Nanobody variants against a bacterial rhodanese domain-containing protein

A tryptophan, with its broad aromatic ring, was the most distinctive residue at this site on a bacterial rhodanese domain-containing protein. Every structure and every effect described here was computed rather than measured.

Target: MARRTVHDLVAEAKAEIEELSSAEAKAELDAGDAMLIDIRDIRERVEQGVIPGSVSAPRGMLEFWFDPESPYHQERFRLDGRYIFHCASGWRSALAAKVIGELGFDNVAHLETGFSGWLADGYETENIEATSKWIKRPT

Starting nanobody: QVQLQESGGGLVQPGGSLRLSCAASGSTGSIPLMGWYRQAPGKQRELVAAINDGGIINYADSVKGRFTISRDNAKNTVYLQMNSLKPEDTAVYYCTAFLLSDDRFYWGQGTQVTVSS

In silico complex, binder last:
């Protein structure tokens, strides 16, 4: 058997999941119908900014925050909710949407082109608050 | 490997103009987005302007009407024309490019812009 690559996994996930354009995702967010989940690393959020109203749930904890059977479960992530996952360009979020769907979340999608596509499509972004003390180091 | 080379920063009086340039070199592939962020002392980095490979542009509200972003896709170069500069525009300006093949943003080292009365 030829080994599978990460690109194979992403392509397979994208074939199984609901993909949204920036305009489609914005329409759902504006209507209050969905929660946009930013699975990026904190450094990406600090350096690049965020989509307004998005909720941070980093990729490394995502399944454990979502699964109601996990001791790390966060109650705001209900099985009956509508969730749109995003990362930088749609690779990580495709994998995330697939695996969260396998946990029984039946109403999931991802932002097909991620944060980079959102910005490239001319949509608003915002900065996270500059609250880290480590930014103030000399020189 | 990809490098972003910025130029054009400096000291200017209020109301003055500067033009920043940034060229991406190396194994770039497709660059769907290029742009400029800035960081003033004690503040977080903020978007100034971004432009996609088809000419769609995003500006921060604070610079609309004063700054103009453009890009030359053949040269992988982005430009920022900064007019009517104000002291609050003083910052380090960072060039950025999103490389599709790498699934990541790359950053220049920054160029200082100082607007002083």
């Amino acid at each position: 058997m030829a080994r599978r690559t990460v690109h194979d996994l992403v392509a397979e996930a994208k074939a199984e999941i609901e993909e949204l354009s920036s305009a489609e995702a914005k329409a759902e967010l504006d209507a209050g119908d969905a929660m946009l989940i930013d699975i990026r690393d904190i450094r990406e959020r600090v350096e690049q900014g965020v989509i307004p109203g998005s909720v941070s749930a980093p990729r490394g904890m995502l399944e454990f925050w979502f699964d109601p059977e996990s001791p790390y479960h966060q109650e705001r992530f209900r099985l009956d909710g509508r969730y749109i996952f995003h990362c930088a360009s749609g690779w990580r979020s495709a994998l995330a949407a697939k695996v969260i769907g396998e946990l029984g979340f039946d109403n999931v999608a991802h932002l097909e082109t991620g944060f980079s596509g959102w910005l490239a499509d001319g949509y608003e972004t915002e900065n996270i608050e500059a609250t880290s003390k480590w930014i103030k180091r000399p020189t | 490997q990809v490098q972003l080379q910025e130029s054009g920063g400096g000291l200017v009086q209020p109301g003055g103009s500067l033009r920043l340039s940034c060229a991406a070199s190396g194994s770039t592939g497709s660059i769907p987005l290029m742009g400029w962020y800035r960081q003033a002392p004690g503040k977080q980095r903020e978007l100034v302007a971004a432009i996609n490979d088809g000419g769609i542009i995003n500006y921060a509200d604070s610079v609309k009407g004063r700054f103009t972003i453009s890009r030359d896709n053949a040269k992988n170069t982005v430009y920022l024309q900064m007019n009517s500069l104000k002291p609050e525009d003083t910052a380090v300006y960072y060039c950025t490019a999103f490389l599709l093949s790498d699934d990541r943003f790359y950053w220049g080292q920054g160029t200082q812009v100082t607007v002083s009365s």

Numbering is sequential along each chain, not by an antibody scheme. That tryptophan, target Trp91, met the binder's CDR3 loop, as did target Gln48, Ser89, Phe115 and Ser116. CDR1 and CDR2 covered the end of a target helix around Leu119 and Ala120, while the framework reached target Glu47, Gln48, Asn127 and Glu129. All changes below were to the binder.

1. L100R and D103P changed CDR3, where Leu100 grazed target Trp91, and Asp103 lay against that ring and hydrogen-bonded to target Ser89. Predicted binding was improved over the start, and both changes were kept. Pro103 rested on both target residues, while Arg100 found no lasting partner. Proline may have stiffened the loop, or arginine may have suited an exposed position, but their effects were not separated.

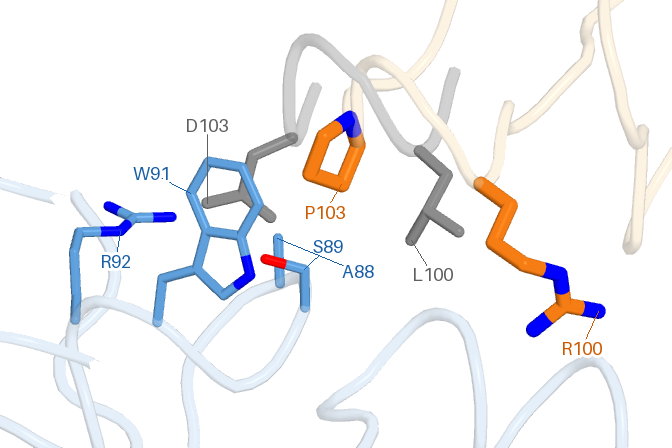
D103P and L100R near target Ser89 and Trp91, with old side chains gray, new ones orange and target residues blue. Here and below, any dashes link polar atoms that lie close in one sampled model; the description keeps to bonds found in a majority of the models.

2. N52I, N58T and F98L came next. Asn52 had hydrogen-bonded to the target backbone at Ala120 and Asn58 at Tyr123, while Phe98 touched target Ala88, Ser89 and Ser116. The variant greatly underperformed the best design so far in silico and was dropped. No reliable bound structure emerged, so the loss of the amides or of the ring remained only a possible cause.

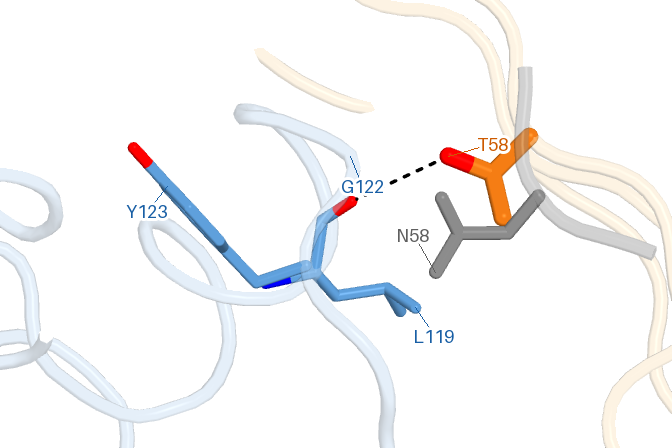
N58T beside target Leu119, Gly122 and Tyr123.

3. N58T was combined with P103Y and F105W. Besides its backbone bond, Asn58 had touched target Leu119 and Gly122; Pro103 met target Ser89 and Trp91, and Phe105 sat against target Gln48, Phe115 and Ser116. The set was predicted to weaken binding sharply and was discarded. The binder's placement was uncertain, leaving no contacts to explain the result.

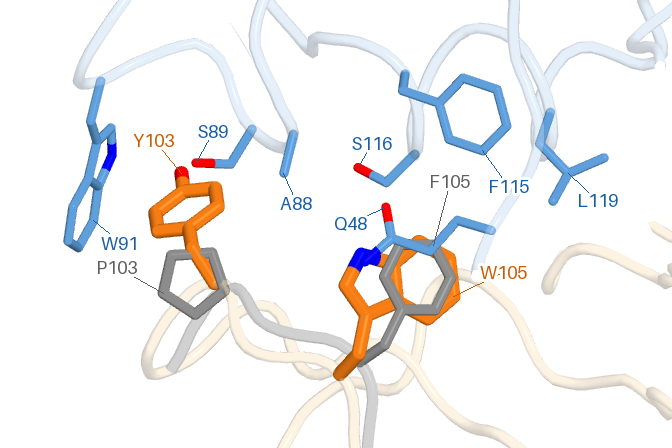
F105W and P103Y laid onto the earlier pose, near target Gln48, Trp91 and Phe115.

4. F105M alone replaced the ring lying against target Gln48, Phe115 and Ser116. Predicted binding was greatly reduced, so Phe105 stayed. Methionine only brushed target Gln48 and Ser116, and binder Pro103 lost target Ser89. New framework contacts with target Glu47 and Asn127 did not compensate. This patch probably needed a broad, rigid face that a flexible chain could not supply.

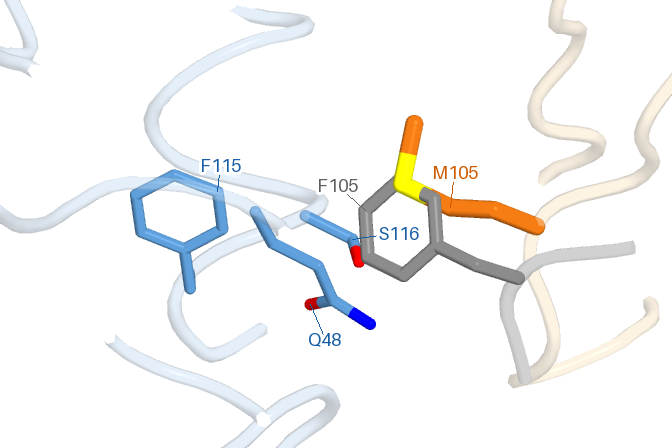
F105M with target Gln48, Phe115 and Ser116.

5. N58T, F98H and P103D altered the asparagine bonded to target Tyr123, the ring on target Ala88, Ser89 and Ser116, and the proline beside target Trp91. They were predicted to diminish binding and were not kept. His98 hydrogen-bonded to target Ser116, and Asp103 bonded to target Ser89 and formed a salt bridge with target Arg92. However, Thr58 retained only target Leu119, and His98 no longer reached target Ala88. Those losses may have outweighed the new polar contacts.

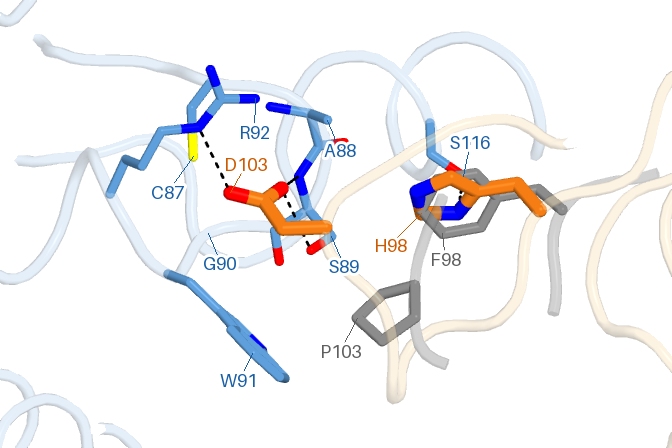
P103D and F98H among target Ser89, Trp91, Arg92 and Ser116.

6. P32D, L33V and N52A were tried together. Pro32 had no regular partner, Leu33 touched target Leu119 and Ala120, and Asn52 bonded to the latter's backbone. In silico, the variant underperformed by a wide margin and was set aside. Val33 and Ala52 touched only target Ala120, with no hydrogen bond, and binder Pro103 lost target Ser89. A looser hold on the helix end was plausible, though the new charge could also have mattered.

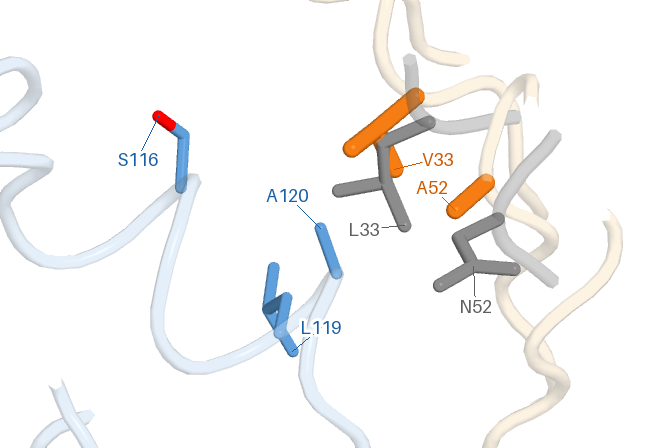
L33V and N52A near target Leu119 and Ala120.

7. N52Y and P103K put larger side chains where Asn52 met target Ala120 and Pro103 met target Ser89 and Trp91. Predicted binding was much reduced, and neither was retained. Crowding was conceivable, but the modelled complex was too uncertain to show it.

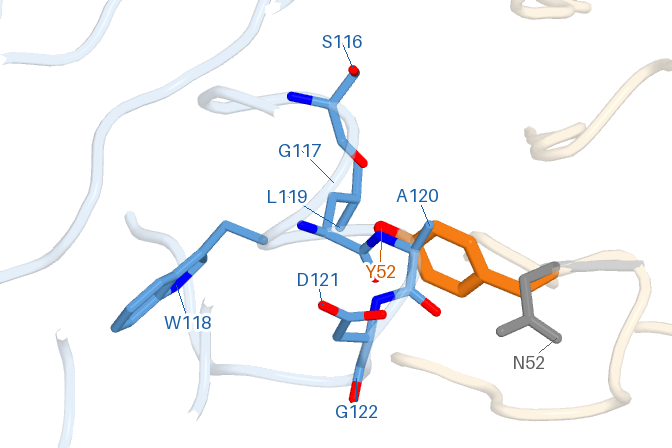
N52Y laid onto the earlier pose, along target Ser116 to Gly122.

8. I56G, P103R and F105L replaced the isoleucine on target Asp121, the proline on target Ser89 and Trp91, and the ring on target Gln48, Phe115 and Ser116. The combination was predicted to diminish binding severely and was rejected. It gave no dependable pose. Losing the ring may have hurt, as with methionine, although the other changes could have contributed.

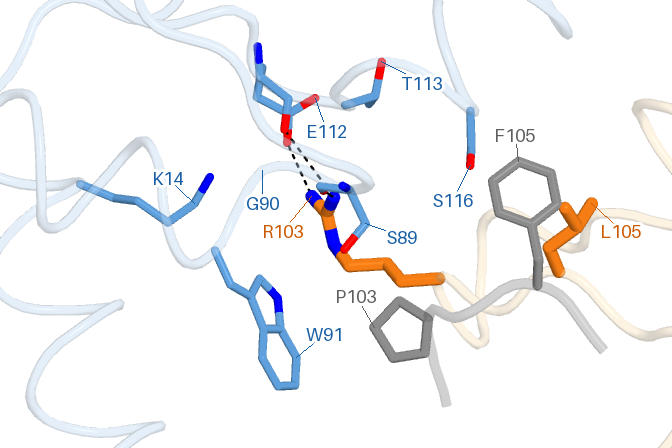
P103R and F105L with target Ser89, Trp91, Thr113 and Ser116.

9. L33T, N52Q and P103A changed Leu33 on target Leu119 and Ala120, Asn52 on target Ala120, and Pro103 on target Ser89 and Trp91. This variant underperformed heavily in silico and went no further. The binder sat differently, with Thr33 hydrogen-bonded to target Asp121, Gln52 against the same residue and Ala103 making only glancing contacts. The shift suggested that the original fit had been disrupted.

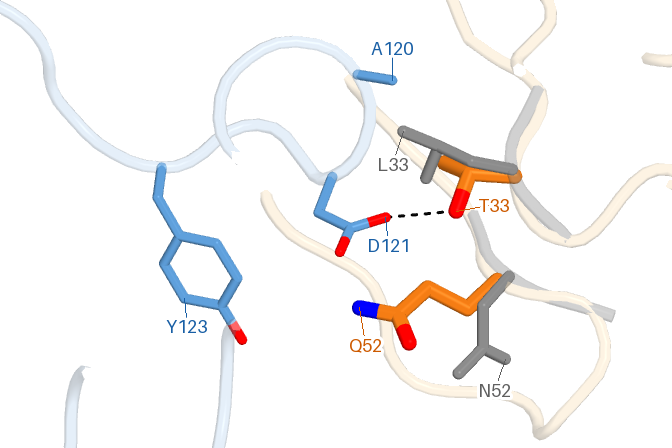
L33T and N52Q near target Ala120, Asp121 and Tyr123, with the old binder laid onto the new pose.

10. L33I, N58H and F98Y swapped in related side chains where Leu33 touched target Leu119 and Ala120, Asn58 bonded to target Tyr123, and Phe98 met target Ala88, Ser89 and Ser116. Predicted binding was sharply reduced, and the best design so far stood. Without a trustworthy structure, no single change could be blamed.

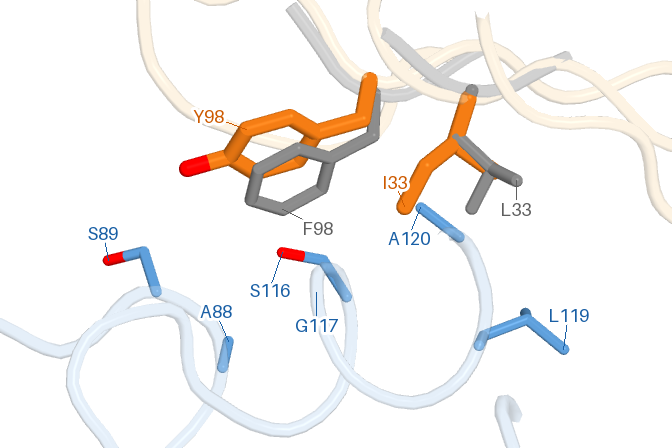
F98Y and L33I laid onto the earlier pose, near target Ser89, Ser116 and Leu119.

11. I57E introduced a charge at a CDR2 position with no consistent target contact. It was predicted to boost binding and was carried forward. Glu57 only skimmed target Gly122, but neighbouring binder Asn58 gained a hydrogen bond to the backbone of target Leu119. The benefit may therefore have been indirect, with a water-friendly side chain helping to position its neighbour.

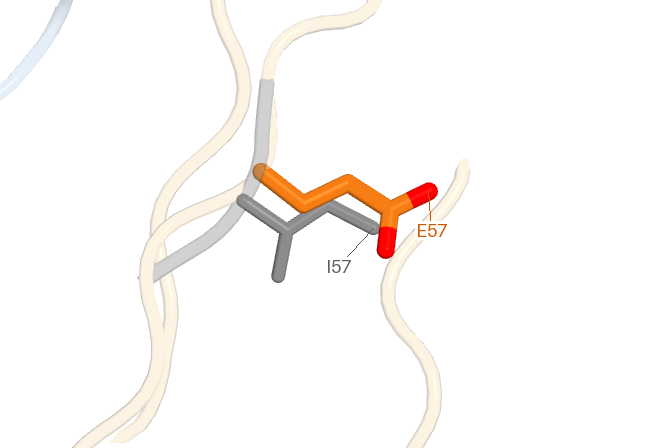
I57E, with no target residue close enough to be drawn.

12. E57P and N58G replaced the glutamate near target Gly122 and the asparagine bonded to the backbone of target Leu119 and Tyr123. The pair was predicted to weaken binding greatly and was dropped. The binder could not be placed reliably. Glycine lacks the side-chain amide behind those bonds and proline restricts the backbone, so either could have been responsible.

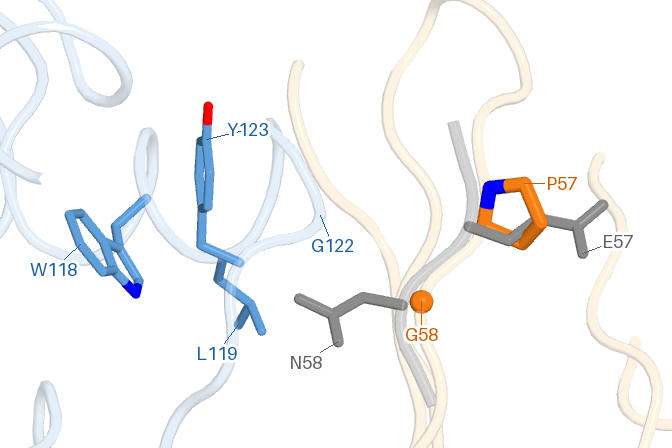
N58G and E57P laid onto the earlier pose, beside target Leu119, Gly122 and Tyr123.

13. L33M, P103V and F105P altered Leu33 on target Leu119 and Ala120, Pro103 on target Ser89 and Trp91, and Phe105 on target Gln48, Phe115 and Ser116. The variant underperformed badly in silico and was discarded. No clear binding geometry emerged, although the result again fitted a need for a ring at binder position 105.

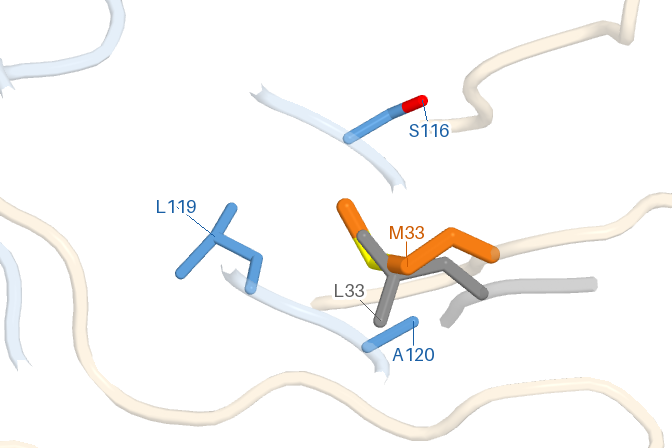
L33M with target Ser116, Leu119 and Ala120.

14. N52G, P103D and F105W changed the asparagine bonded to target Ala120, the proline on target Ser89 and Trp91, and the ring on target Gln48, Phe115 and Ser116. Together they were predicted to strengthen binding, giving a new best design so far. Trp105 kept the old ring's partners and added a hydrogen bond to target Gln48, while Asp103 restored the bond to target Ser89. Gly52 hardly reached target Ala120. Binder Leu33 picked up target Ser116 and binder Ile56 target Asp121, while binder Ala50 and Asn58 lost their packing against target Leu119. The indole's broad face and NH donor may have helped, but F105W and P103D had each appeared in a losing variant, both times with N58T, so context evidently mattered.

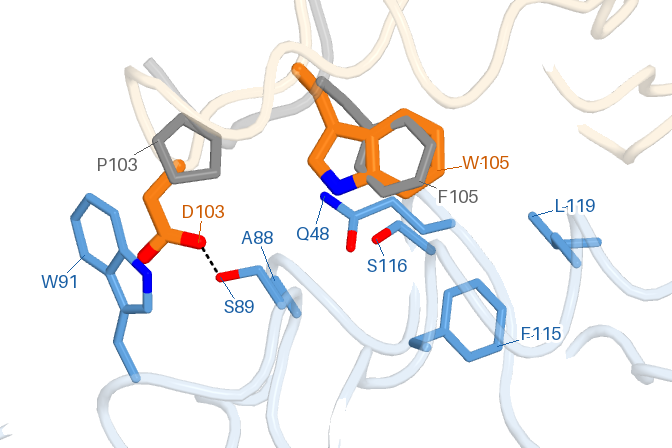
F105W and P103D among target Gln48, Ser89, Trp91 and Phe115.

15. T28I and L33V changed CDR1, where Thr28 had no stable contact and Leu33 touched target Ser116, Leu119 and Ala120. Predicted binding was essentially unchanged, and neither was adopted. Ile28 remained unengaged and Val33 kept the same partners, while the framework gained hydrogen bonds to target Asn127 and Glu129 and contact with target Leu119. A smaller hydrophobic side chain apparently sufficed in this background.

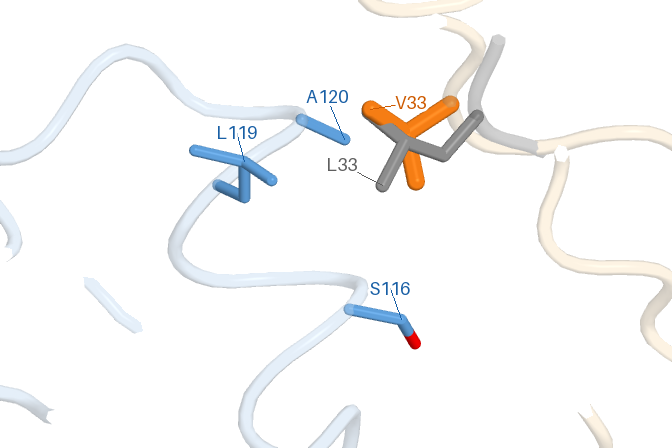
L33V beside target Ser116, Leu119 and Ala120.

16. G52I and N58F added hydrophobic bulk where Gly52 grazed target Ala120 and Asn58 bonded to the backbone of target Leu119 and Tyr123. Predicted binding was drastically reduced, so both were rejected. The pose was unreliable, but phenylalanine cannot make those bonds, and every variant that replaced Asn58 had fared worse.

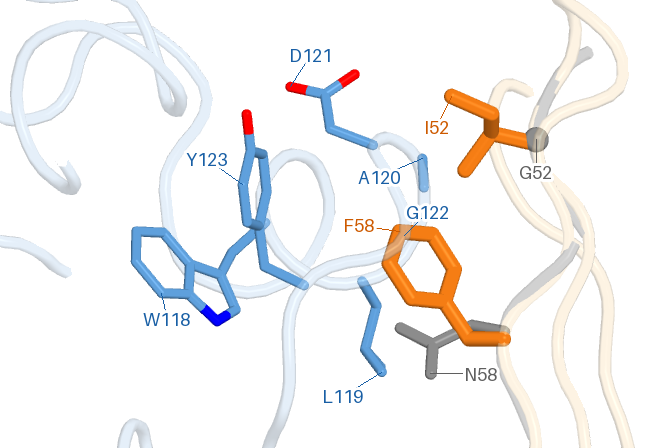
N58F and G52I laid onto the earlier pose, near target Leu119, Ala120 and Tyr123.

17. S101A removed a hydroxyl from a CDR3 residue in faint contact with target Trp91. The variant performed about the same in silico, and Ser101 stayed. Alanine made similarly faint contact, suggesting that the hydroxyl contributed little.

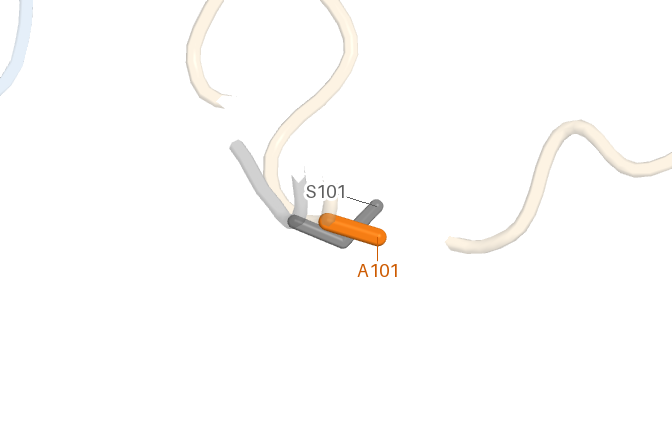
S101A, with no target residue near enough to be shown.

18. P32A and F98L replaced a proline brushing target Ala120 and the ring on target Ala88, Ser89 and Ser116. They were predicted to diminish binding greatly and were not kept. Ala32 still brushed the same residue, but Leu98 held only target Ser116. Gains elsewhere, including a salt bridge from binder Asp103 to target Arg92, did not make up the difference. The lost ring was the likelier cause, though it was not isolated.

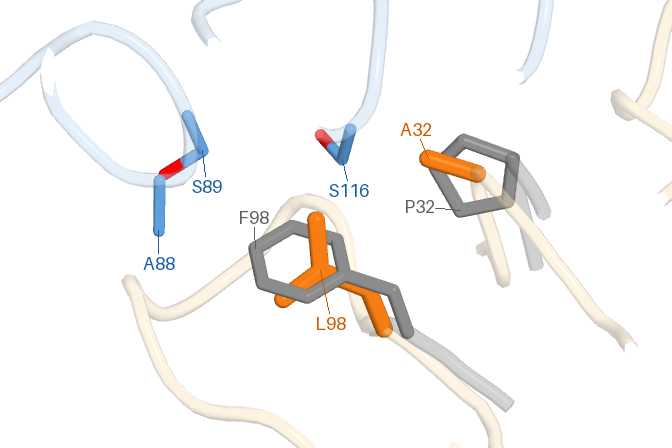
F98L and P32A with target Ala88, Ser89 and Ser116.

The best design overall was variant 14, which far outperformed the start in silico and had a confidently predicted interface. It carried N52G, I57E, L100R and F105W, with position 103 back to its original aspartate.

Final nanobody: QVQLQESGGGLVQPGGSLRLSCAASGSTGSIPLMGWYRQAPGKQRELVAAIGDGGIENYADSVKGRFTISRDNAKNTVYLQMNSLKPEDTAVYYCTAFLRSDDRWYWGQGTQVTVSS

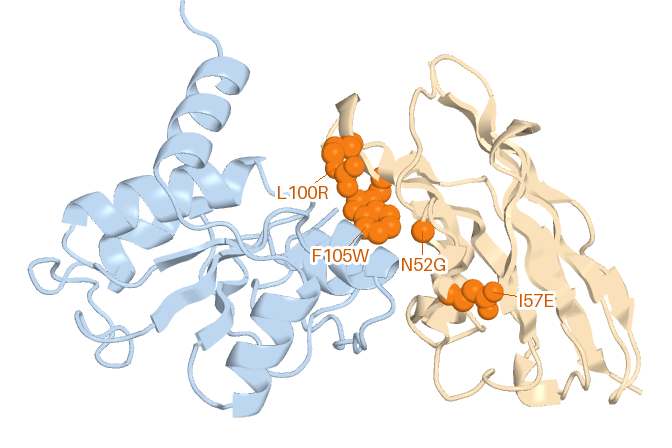
The final complex, with the target pale blue, the binder pale orange and side chains that differ from the start as orange spheres.

The predictions favored aromatic side chains in the binder's CDR3: Phe98 against target Ala88, Ser89 and Ser116, and Trp105 against target Gln48, Phe115 and Ser116. They also favored keeping binder Asn58, whose amide suited the target backbone at Leu119 and Tyr123, with glutamate beside it at 57. An aliphatic residue at binder position 33 covered the helix end, and aspartate or proline at 103 fitted target Ser89 and Trp91. Binder Tyr37, Gln44 and Ile56 completed the interface at target Gln48, Glu129 and Asp121, respectively. The clearest thing to avoid was losing the ring at 105. Replacing Asn58 or Phe98, or adding bulk at 52, was also disfavored, though only ever tested alongside other changes, and a salt bridge to target Arg92 did not rescue the variants that gained it.